The target is a glutaredoxin family protein from Mycobacteriales. Its site combines a strand and the following tryptophan-bearing loop, nearby charged helix residues, and an arginine-rich N-terminal tail.

Target sequence: MFPFRTSRSRKAPQAHASPGSSPDQPSGGHAVTLLTRASCGSCARVLEQIRPVVDGAGATLEVVDVESPSAFPGAAAEFGDRVPVVLVDGAEFACWEVDNEDLAAALGAAK

Starting nanobody: QVQLVESGGGLVQAGGSLRLSCTASGRTLSDFQVAWFRQAPGKEREFLATVSPRRGRTYYMDSVKGRFTISRDKGKNTVYLQMDSLKPEDTAVYYCTAVRLGPRVEDYWGQGTQVTVSS

Predicted structure:
Amino acid sequence: MFPFRTSRSRKAPQAHASPGSSPDQPSGGHAVTLLTRASCGSCARVLEQIRPVVDGAGATLEVVDVESPSAFPGAAAEFGDRVPVVLVDGAEFACWEVDNEDLAAALGAAK
Amino acid sequence: QVQLVESGGGLVQAGGSLRLSCTASGRTLSDFQVAWFRQAPGKEREFLATVSPRRGRTYYMDSVKGRFTISRDKGKNTVYLQMDSLKPEDTAVYYCTAVRLGPRVEDYWGQGTQVTVSS
């Protein structure tokens, strides 16, 4: 029995085929997605923490439960132990904790 | 091959203290988001605390805030969990995990170290 995990290095997952890829994409700004799960004790805190930064940047904010059947294929397997996960334009920006200054900078940059 | 190894677990009386270590081989932890989890028998794995790469920002779950402290020692490529005021309900296997984000994602888990808090 080995206590160590094999090294995992893979191309960062993209959420370009997300369940929310309907025509409600807003014009101009970045899209922020917060990945959550029901058992996540810190997910509500992170949502409250980032909401002012996302709103102030004119970006959209979507909350997705990775355990929902309508979530991205493989979302729970990829992200479940890392929730809360912040995606910016479909790319993972942060997990467990997020620096609001870093997020503001990312959302202020050209898309 | 990168490995995370936890150490410092053991048996301690309620009210006591332990310091857990998570040491990496093969890669420096300074660019990784590092977290501690624990799992008691029959329970789901529980996130406890995390420390950010480079800036060292920390966050704690309410269940351990004020009693546990996560920290880095960059010179030893190690992340610590200092656990004070231990309670029997802190009895679990403690795991460290590290994630590096970017165009490629790397994530690692240690094998765990047992902590047992006796009344």

Numbering is sequential along each chain, with no antibody scheme. All structures and outcomes here come from computation, not from experiment. Each trial mutates the current lead, initially the starting nanobody, and mutations carry forward only when the lead changes.

Trial 1 makes Gln33Tyr, Tyr59Met and Arg104Pro. The original residues touch, respectively, target Trp96; Ser42, Arg45 and Glu97; and Ser9 and Arg10. With these mutations, the binder is predicted to hold the target about as firmly. Tyr33 adds target Cys95 and Glu97, but hydrogen bonds to target Arg45 and the tail disappear, so gains and losses may cancel.

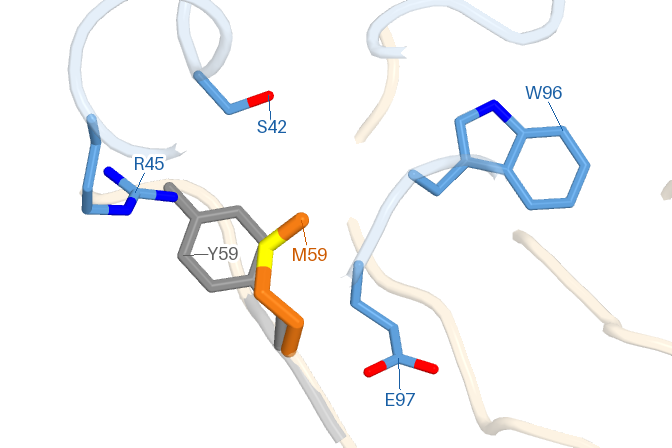
Tyr59Met near target Ser42, Arg45 and Glu97, with the old side chain gray, the new one orange and target residues blue. Each close-up shows one of several predicted models, with close polar atoms joined by dashes; the text counts only contacts that most of the models share.

Trial 2 pairs Tyr59Arg with Gly102Ala. Tyr59 hydrogen-bonds to target Arg45, and Gly102 grazes target Ala12. With both in place, predicted binding falls sharply. Arg59 hydrogen-bonds to target Ser42 and the Trp96 backbone but sits close to the positive Arg45, while CDR3 loses hydrogen bonds to the tail. Charge repulsion and the loss of glycine's flexibility could both contribute.

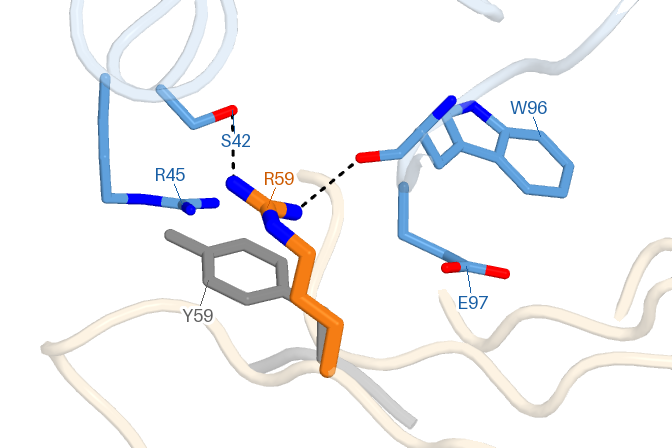
Tyr59Arg with target Ser42, Arg45, Trp96 and Glu97.

Trial 3 combines Tyr59His, Leu101Met and Arg104Val. Tyr59 and Arg104 hydrogen-bond to target Arg45 and Ser9, respectively, and Leu101 in CDR3 rests on target Glu92 and Ala94. Modelled binding is stronger than for the current lead, which this design replaces. His59 hydrogen-bonds to target Ser42 and Arg45, Met101 spans the target strand from Glu92 to Cys95, and Val104 has no lasting contact. Fuller strand coverage may help outweigh the lost tail contacts.

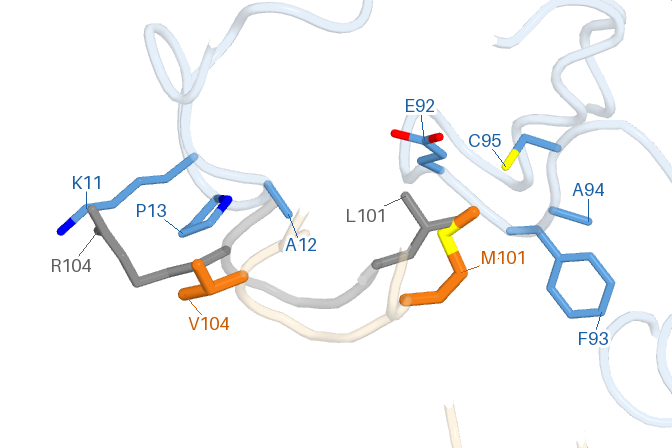
Leu101Met and Arg104Val with target Lys11 to Pro13 and Glu92 to Cys95.

Trial 4 makes Ala35Pro, against target Trp96, and Tyr108His, where the tyrosine skims target Thr6. The binder is expected to hold the target far less firmly. No reliable arrangement of the complex emerges. Proline lacks a backbone amide hydrogen and might distort the binder strand beneath the tryptophan.

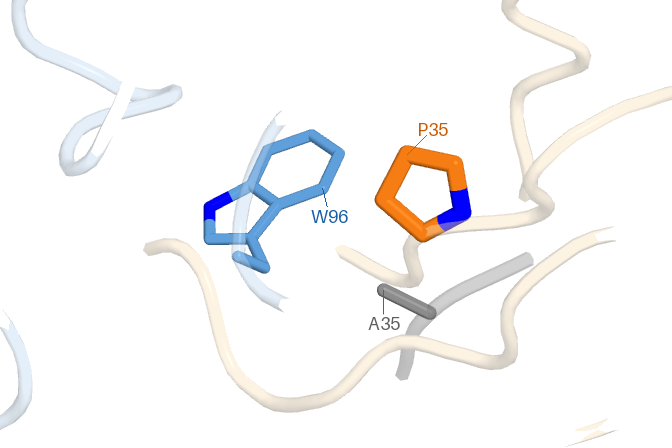
Ala35Pro beside target Trp96.

Trial 5 tests Arg57Leu and Met101Ile. Arg57 in CDR2 forms a salt bridge with target Asp99, and Met101 lies along the target strand. With the pair in place, computed binding stays level. Leu57 still touches target Asp99, and Ile101 keeps the strand contacts except Cys95, suggesting that this salt bridge is dispensable.

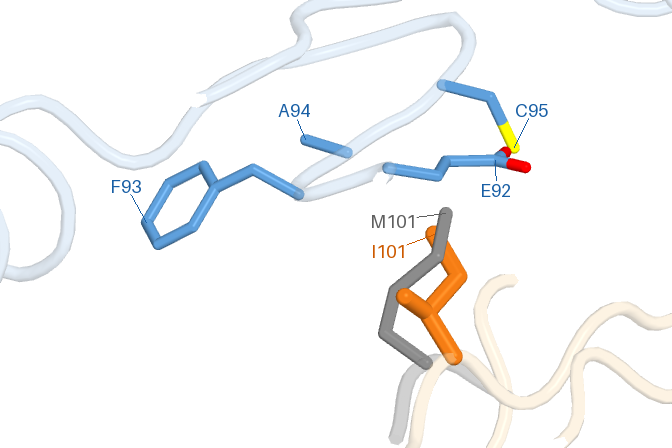
Met101Ile along target Glu92 to Cys95.

Trial 6 introduces Gln33Phe, His59Tyr and Met101Leu, replacing residues that meet target Trp96, Ser42 and Arg45, and the strand. Predicted binding is weaker than for the current lead. Phe33 adds target Ala94 and Cys95, but Tyr59 lacks histidine's hydrogen bonds and Leu101 stops short of Cys95. The two reversions plausibly cost more than the new ring supplies.

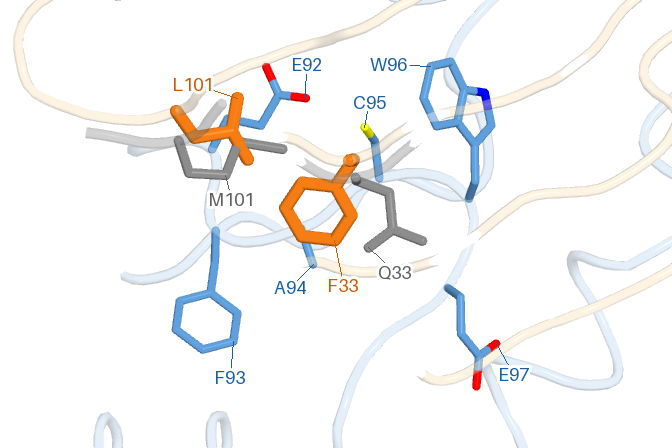
Met101Leu and Gln33Phe with target Glu92 to Glu97.

Trial 7 joins Arg57Leu to His59Ser. Arg57 pairs with target Asp99, while His59 hydrogen-bonds to target Ser42 and Arg45. The binder is predicted to hold the target more firmly, and becomes the current lead. Leu57 stays against target Asp99, and Ser59 settles on target Glu97. Since Arg57Leu was part of a neutral trial, the small serine may be the useful change, though neither is tested alone.

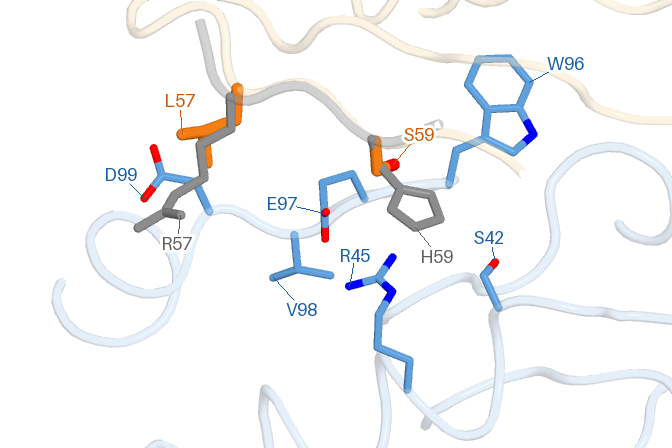
Arg57Leu and His59Ser with target Ser42, Arg45, Glu97 and Asp99.

Trial 8 makes Thr50Trp and Tyr108Thr, at positions touching target Trp96 and Ser7, respectively. With these in place, modelled binding drops steeply, and the binder cannot be placed with confidence. A likely explanation is that a bulky indole at position 50 crowds the space the target's tryptophan needs.

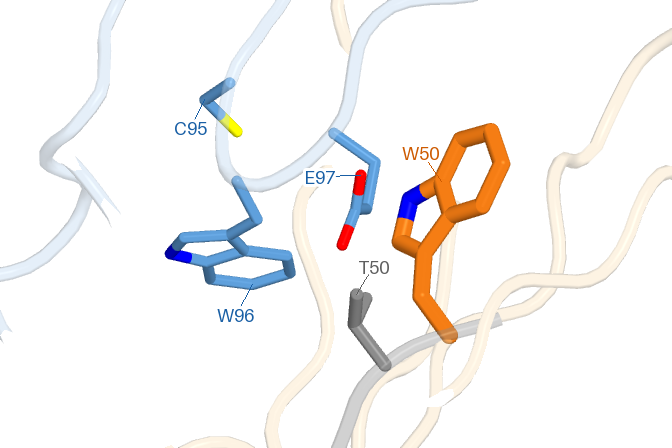
Thr50Trp beside target Cys95, Trp96 and Glu97.

Trial 9 alters CDR3 with Met101Leu, Val104Pro and Asp107Glu. Met101 covers the strand, Val104 touches target Ser9 and Arg10, and Asp107 forms salt bridges with target Arg5, Arg8 and Arg82. Computed binding is weaker than for the current lead. Leu101 misses target Cys95, Pro104 leaves the tail, and Glu107 retains only target Arg82. The longer acid may fit the arginine cluster less well despite its identical charge.

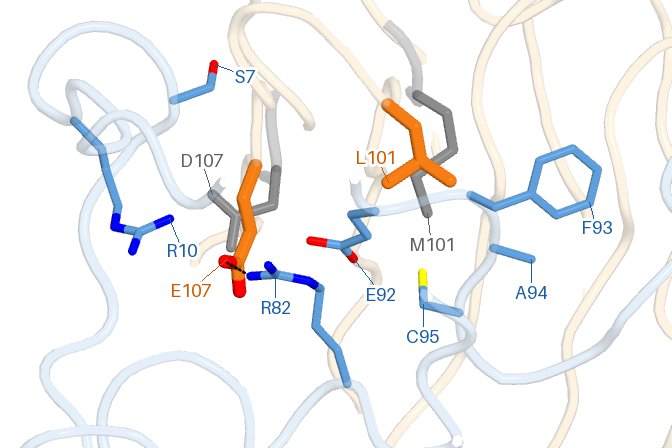
Met101Leu and Asp107Glu with target Ser7, Arg10, Arg82 and Glu92 to Cys95.

Trial 10 tests Val104Ser and Tyr108Phe, where valine meets target Ser9 and Arg10 and tyrosine meets target Ser7. The binder is expected to hold the target just as firmly. Neither replacement keeps a consistent contact, and Asp107 loses its bridge to target Arg5, so these particular tail contacts appear to matter little.

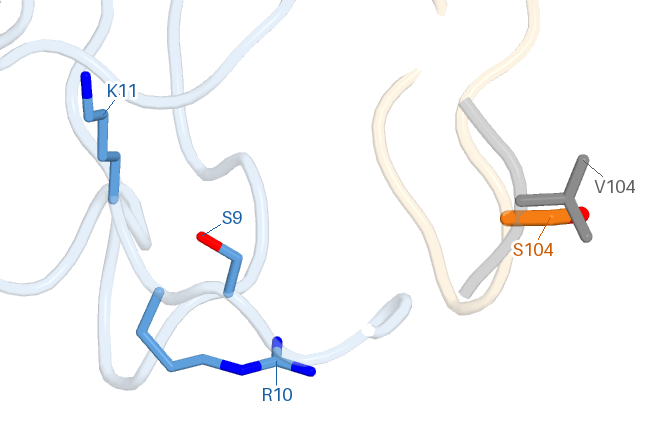
Val104Ser near target Ser9, Arg10 and Lys11.

Trial 11 combines Ala35Lys, Arg55Phe and Leu57Phe. Ala35 lies against target Trp96, Arg55 pairs with target Asp99, Glu101 and Asp102, and Leu57 touches that same Asp99. Predicted binding falls a long way, leaving no trustworthy model of the contacts. Burying a lysine by the tryptophan and removing a positive charge from the acidic patch are both plausible causes.

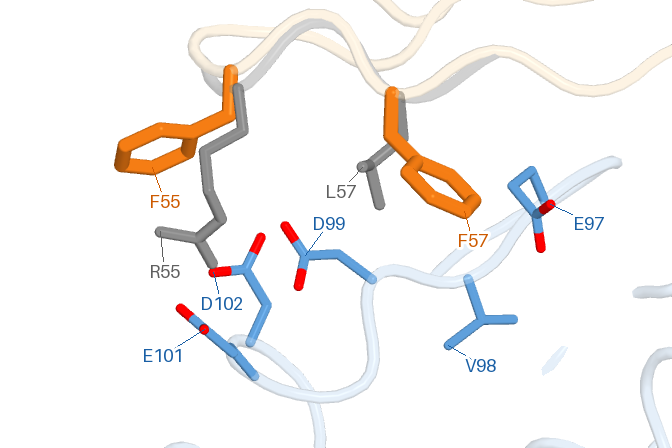
Arg55Phe and Leu57Phe overlaid on the current lead's pose, with target Asp99, Glu101 and Asp102.

Trial 12 makes Ser59Gly, Glu106Tyr and Tyr108Gly. Ser59 contacts target Glu97, Glu106 brushes target Arg8 and Ser9, and Tyr108 rests on target Ser7. Modelled binding is much weaker than for the current lead. The complex is too uncertain to explain why, although the added glycines could loosen the binder's backbone.

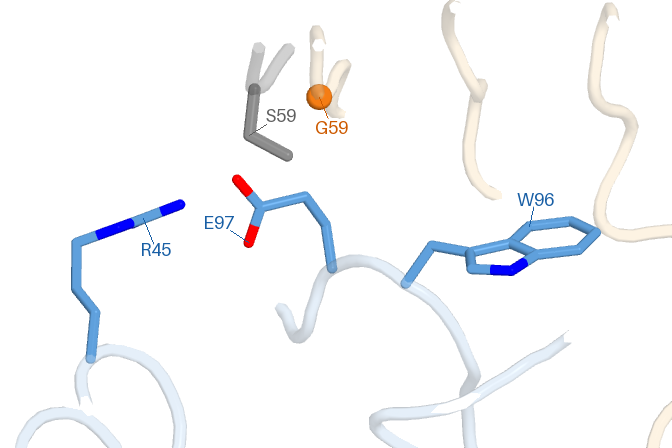
Ser59Gly with target Arg45, Trp96 and Glu97.

Trial 13 pairs Met101Phe, on the target strand, with Tyr108Arg, next to target Ser7. With these mutations, the binder is computed to hold the target more firmly, and both carry forward in the current lead. Phe101 covers the same target stretch, Glu92 to Cys95, while Arg108 touches target Thr6. A rigid, flat ring may fit the strand more snugly than methionine, but the contacts change too little to assign credit.

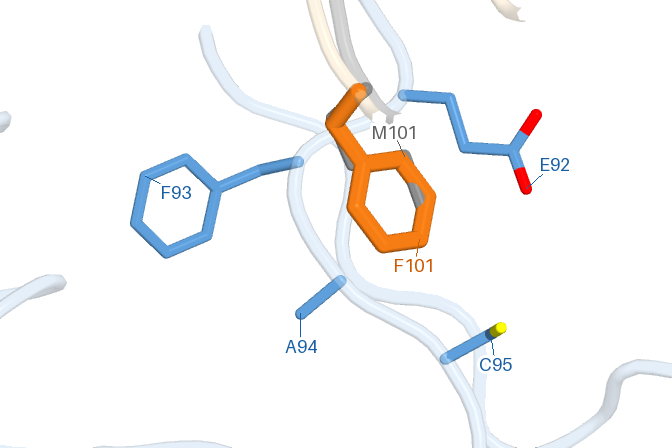
Met101Phe along target Glu92 to Cys95.

Trial 14 introduces Val34Ile, Ser52Asn and Phe101Asn. Val34 and Ser52 only graze target Trp96 and Glu97, respectively, whereas Phe101 covers the strand. With these in place, predicted binding falls. Ile34 and Asn52 remain marginal. Asn101 hydrogen-bonds to target Glu92 but gives up Cys95, and Asp107 loses its bridge to target Arg82. New polar contacts seem a poor exchange for these losses.

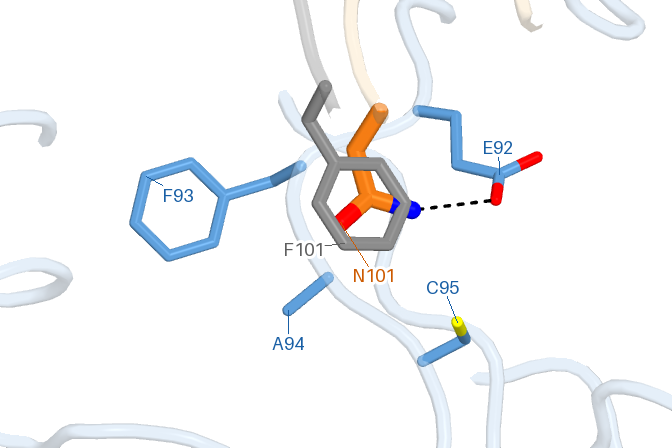
Phe101Asn along target Glu92 to Cys95.

Trial 15 makes Gln33Arg and Ala35Asn, both at CDR1 positions that touch target Trp96. Expected binding is far weaker than for the current lead, and no dependable pose is found. Added charge, polarity and bulk probably suit the pocket around the indole poorly.

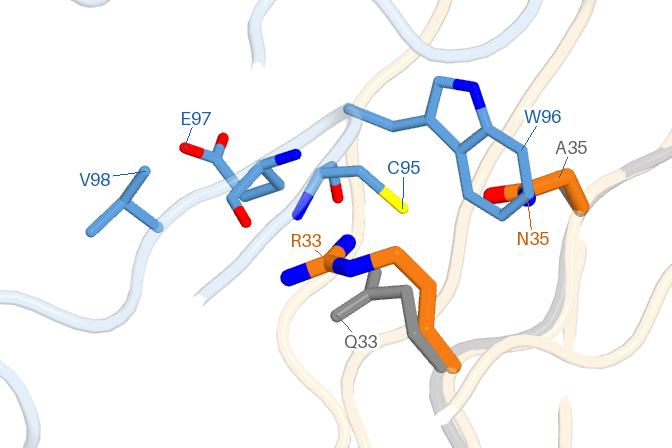
Gln33Arg and Ala35Asn overlaid on the current lead's pose, with target Cys95 to Val98.

Trial 16 tests Phe101Arg and Asp107Tyr. Phe101 lies on the strand, and Asp107 pairs with target Arg10 and Arg82. The binder is predicted to hold the target less firmly, and its pose shifts. Arg101 gains a salt bridge to target Glu92 and a hydrogen bond to the Phe93 backbone but misses Cys95. Tyr107 leans on target Arg82 and Trp96, which probably cannot make up for aspartate's charge pairing.

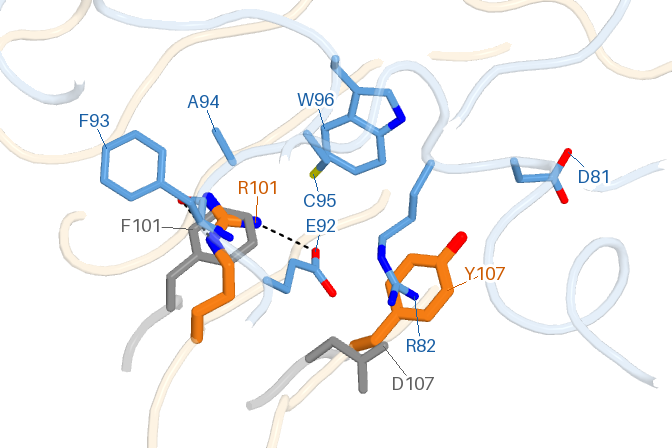
Phe101Arg and Asp107Tyr with target Asp81, Arg82 and Glu92 to Trp96.

Trial 17 changes CDR2 with Thr50Gly and Arg54Tyr. Thr50 supports target Trp96, and Arg54 forms a salt bridge with target Asp102. With both mutations in place, computed binding falls sharply, and the binder's placement becomes uncertain. Glycine may leave a gap beside the tryptophan, while tyrosine cannot supply the lost charge.

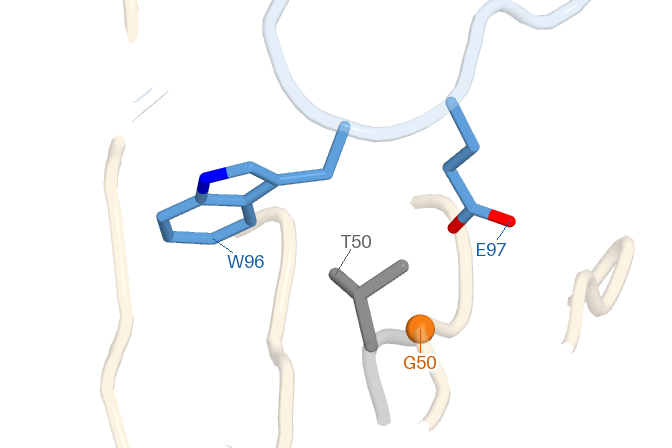
Thr50Gly beside target Trp96 and Glu97.

Trial 18 combines Arg55Lys, Thr58Val and Val104Phe. Arg55 pairs with target Asp99 and Glu101, while Thr58 and Val104 skim target Glu97 and Ser9. Modelled binding is about the same as for the current lead. Lys55 keeps those salt bridges and also reaches target Asp102, and the other replacements hardly engage. Either positive side chain appears to serve at position 55.

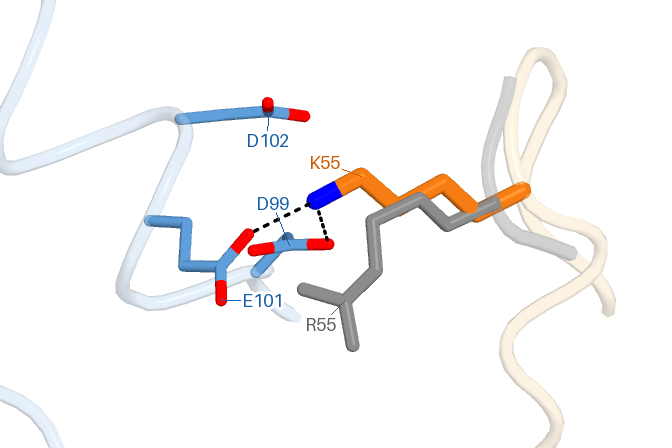
Arg55Lys with target Asp99, Glu101 and Asp102.

Trial 19 makes Ser52Asn, Arg55Glu and Thr97Gly. Ser52 brushes target Glu97, Arg55 engages the acidic patch, and Thr97 sits against target Trp96. The binder is expected to hold the target far less firmly. Asn52 stays peripheral, Glu55 has no stable partner, and Gly97 scarcely reaches the tryptophan. Repulsion between acids and a less complete pocket are the likely costs.

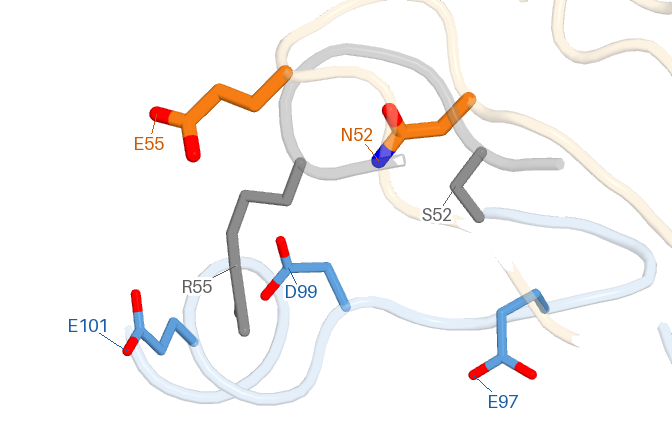
Arg55Glu and Ser52Asn with target Glu97, Asp99 and Glu101.

The best design overall comes from trial 13 and is predicted to bind far more strongly than the starting nanobody. Relative to the start, it carries Arg57Leu, Tyr59Ser, Leu101Phe, Arg104Val and Tyr108Arg.

Final sequence: QVQLVESGGGLVQAGGSLRLSCTASGRTLSDFQVAWFRQAPGKEREFLATVSPRRGLTSYMDSVKGRFTISRDKGKNTVYLQMDSLKPEDTAVYYCTAVRFGPVVEDRWGQGTQVTVSS

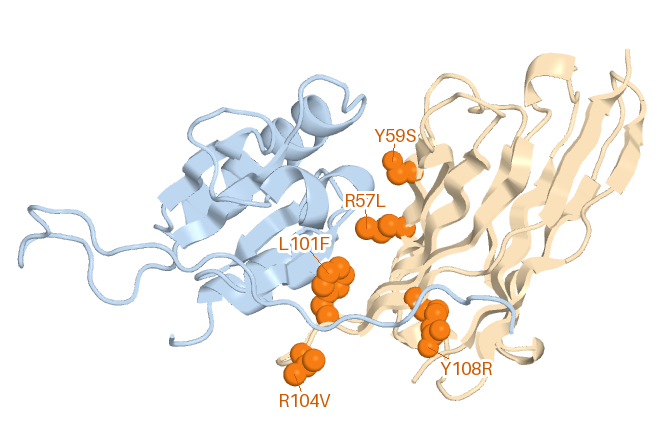
The final complex, with the target pale blue, the binder pale orange and side chains that differ from the start as orange spheres.

The predictions favor an intact pocket around target Trp96, formed by binder Gln33, Ala35, Phe37, Phe47, Thr50, Thr97 and Val99. Every trial that changes position 35, 50 or 97 fares much worse, although always alongside other mutations. Next to the pocket, they favor phenylalanine or methionine at binder position 101, a hydrophobic side chain that covers the target strand as far as Cys95, and a small polar residue at 59, with leucine accepted at 57.

Around this core, the predictions favor complementary charges: positive residues at binder positions 54 and 55 facing target Asp99, Glu101 and Asp102, and aspartate at 107 facing target Arg82 and the tail arginines. Binder position 104 accepts varied side chains. The changes they discourage are crowding, hollowing or charging the tryptophan pocket, making position 101 polar, and placing like charges opposite target Arg45 or the acidic patch.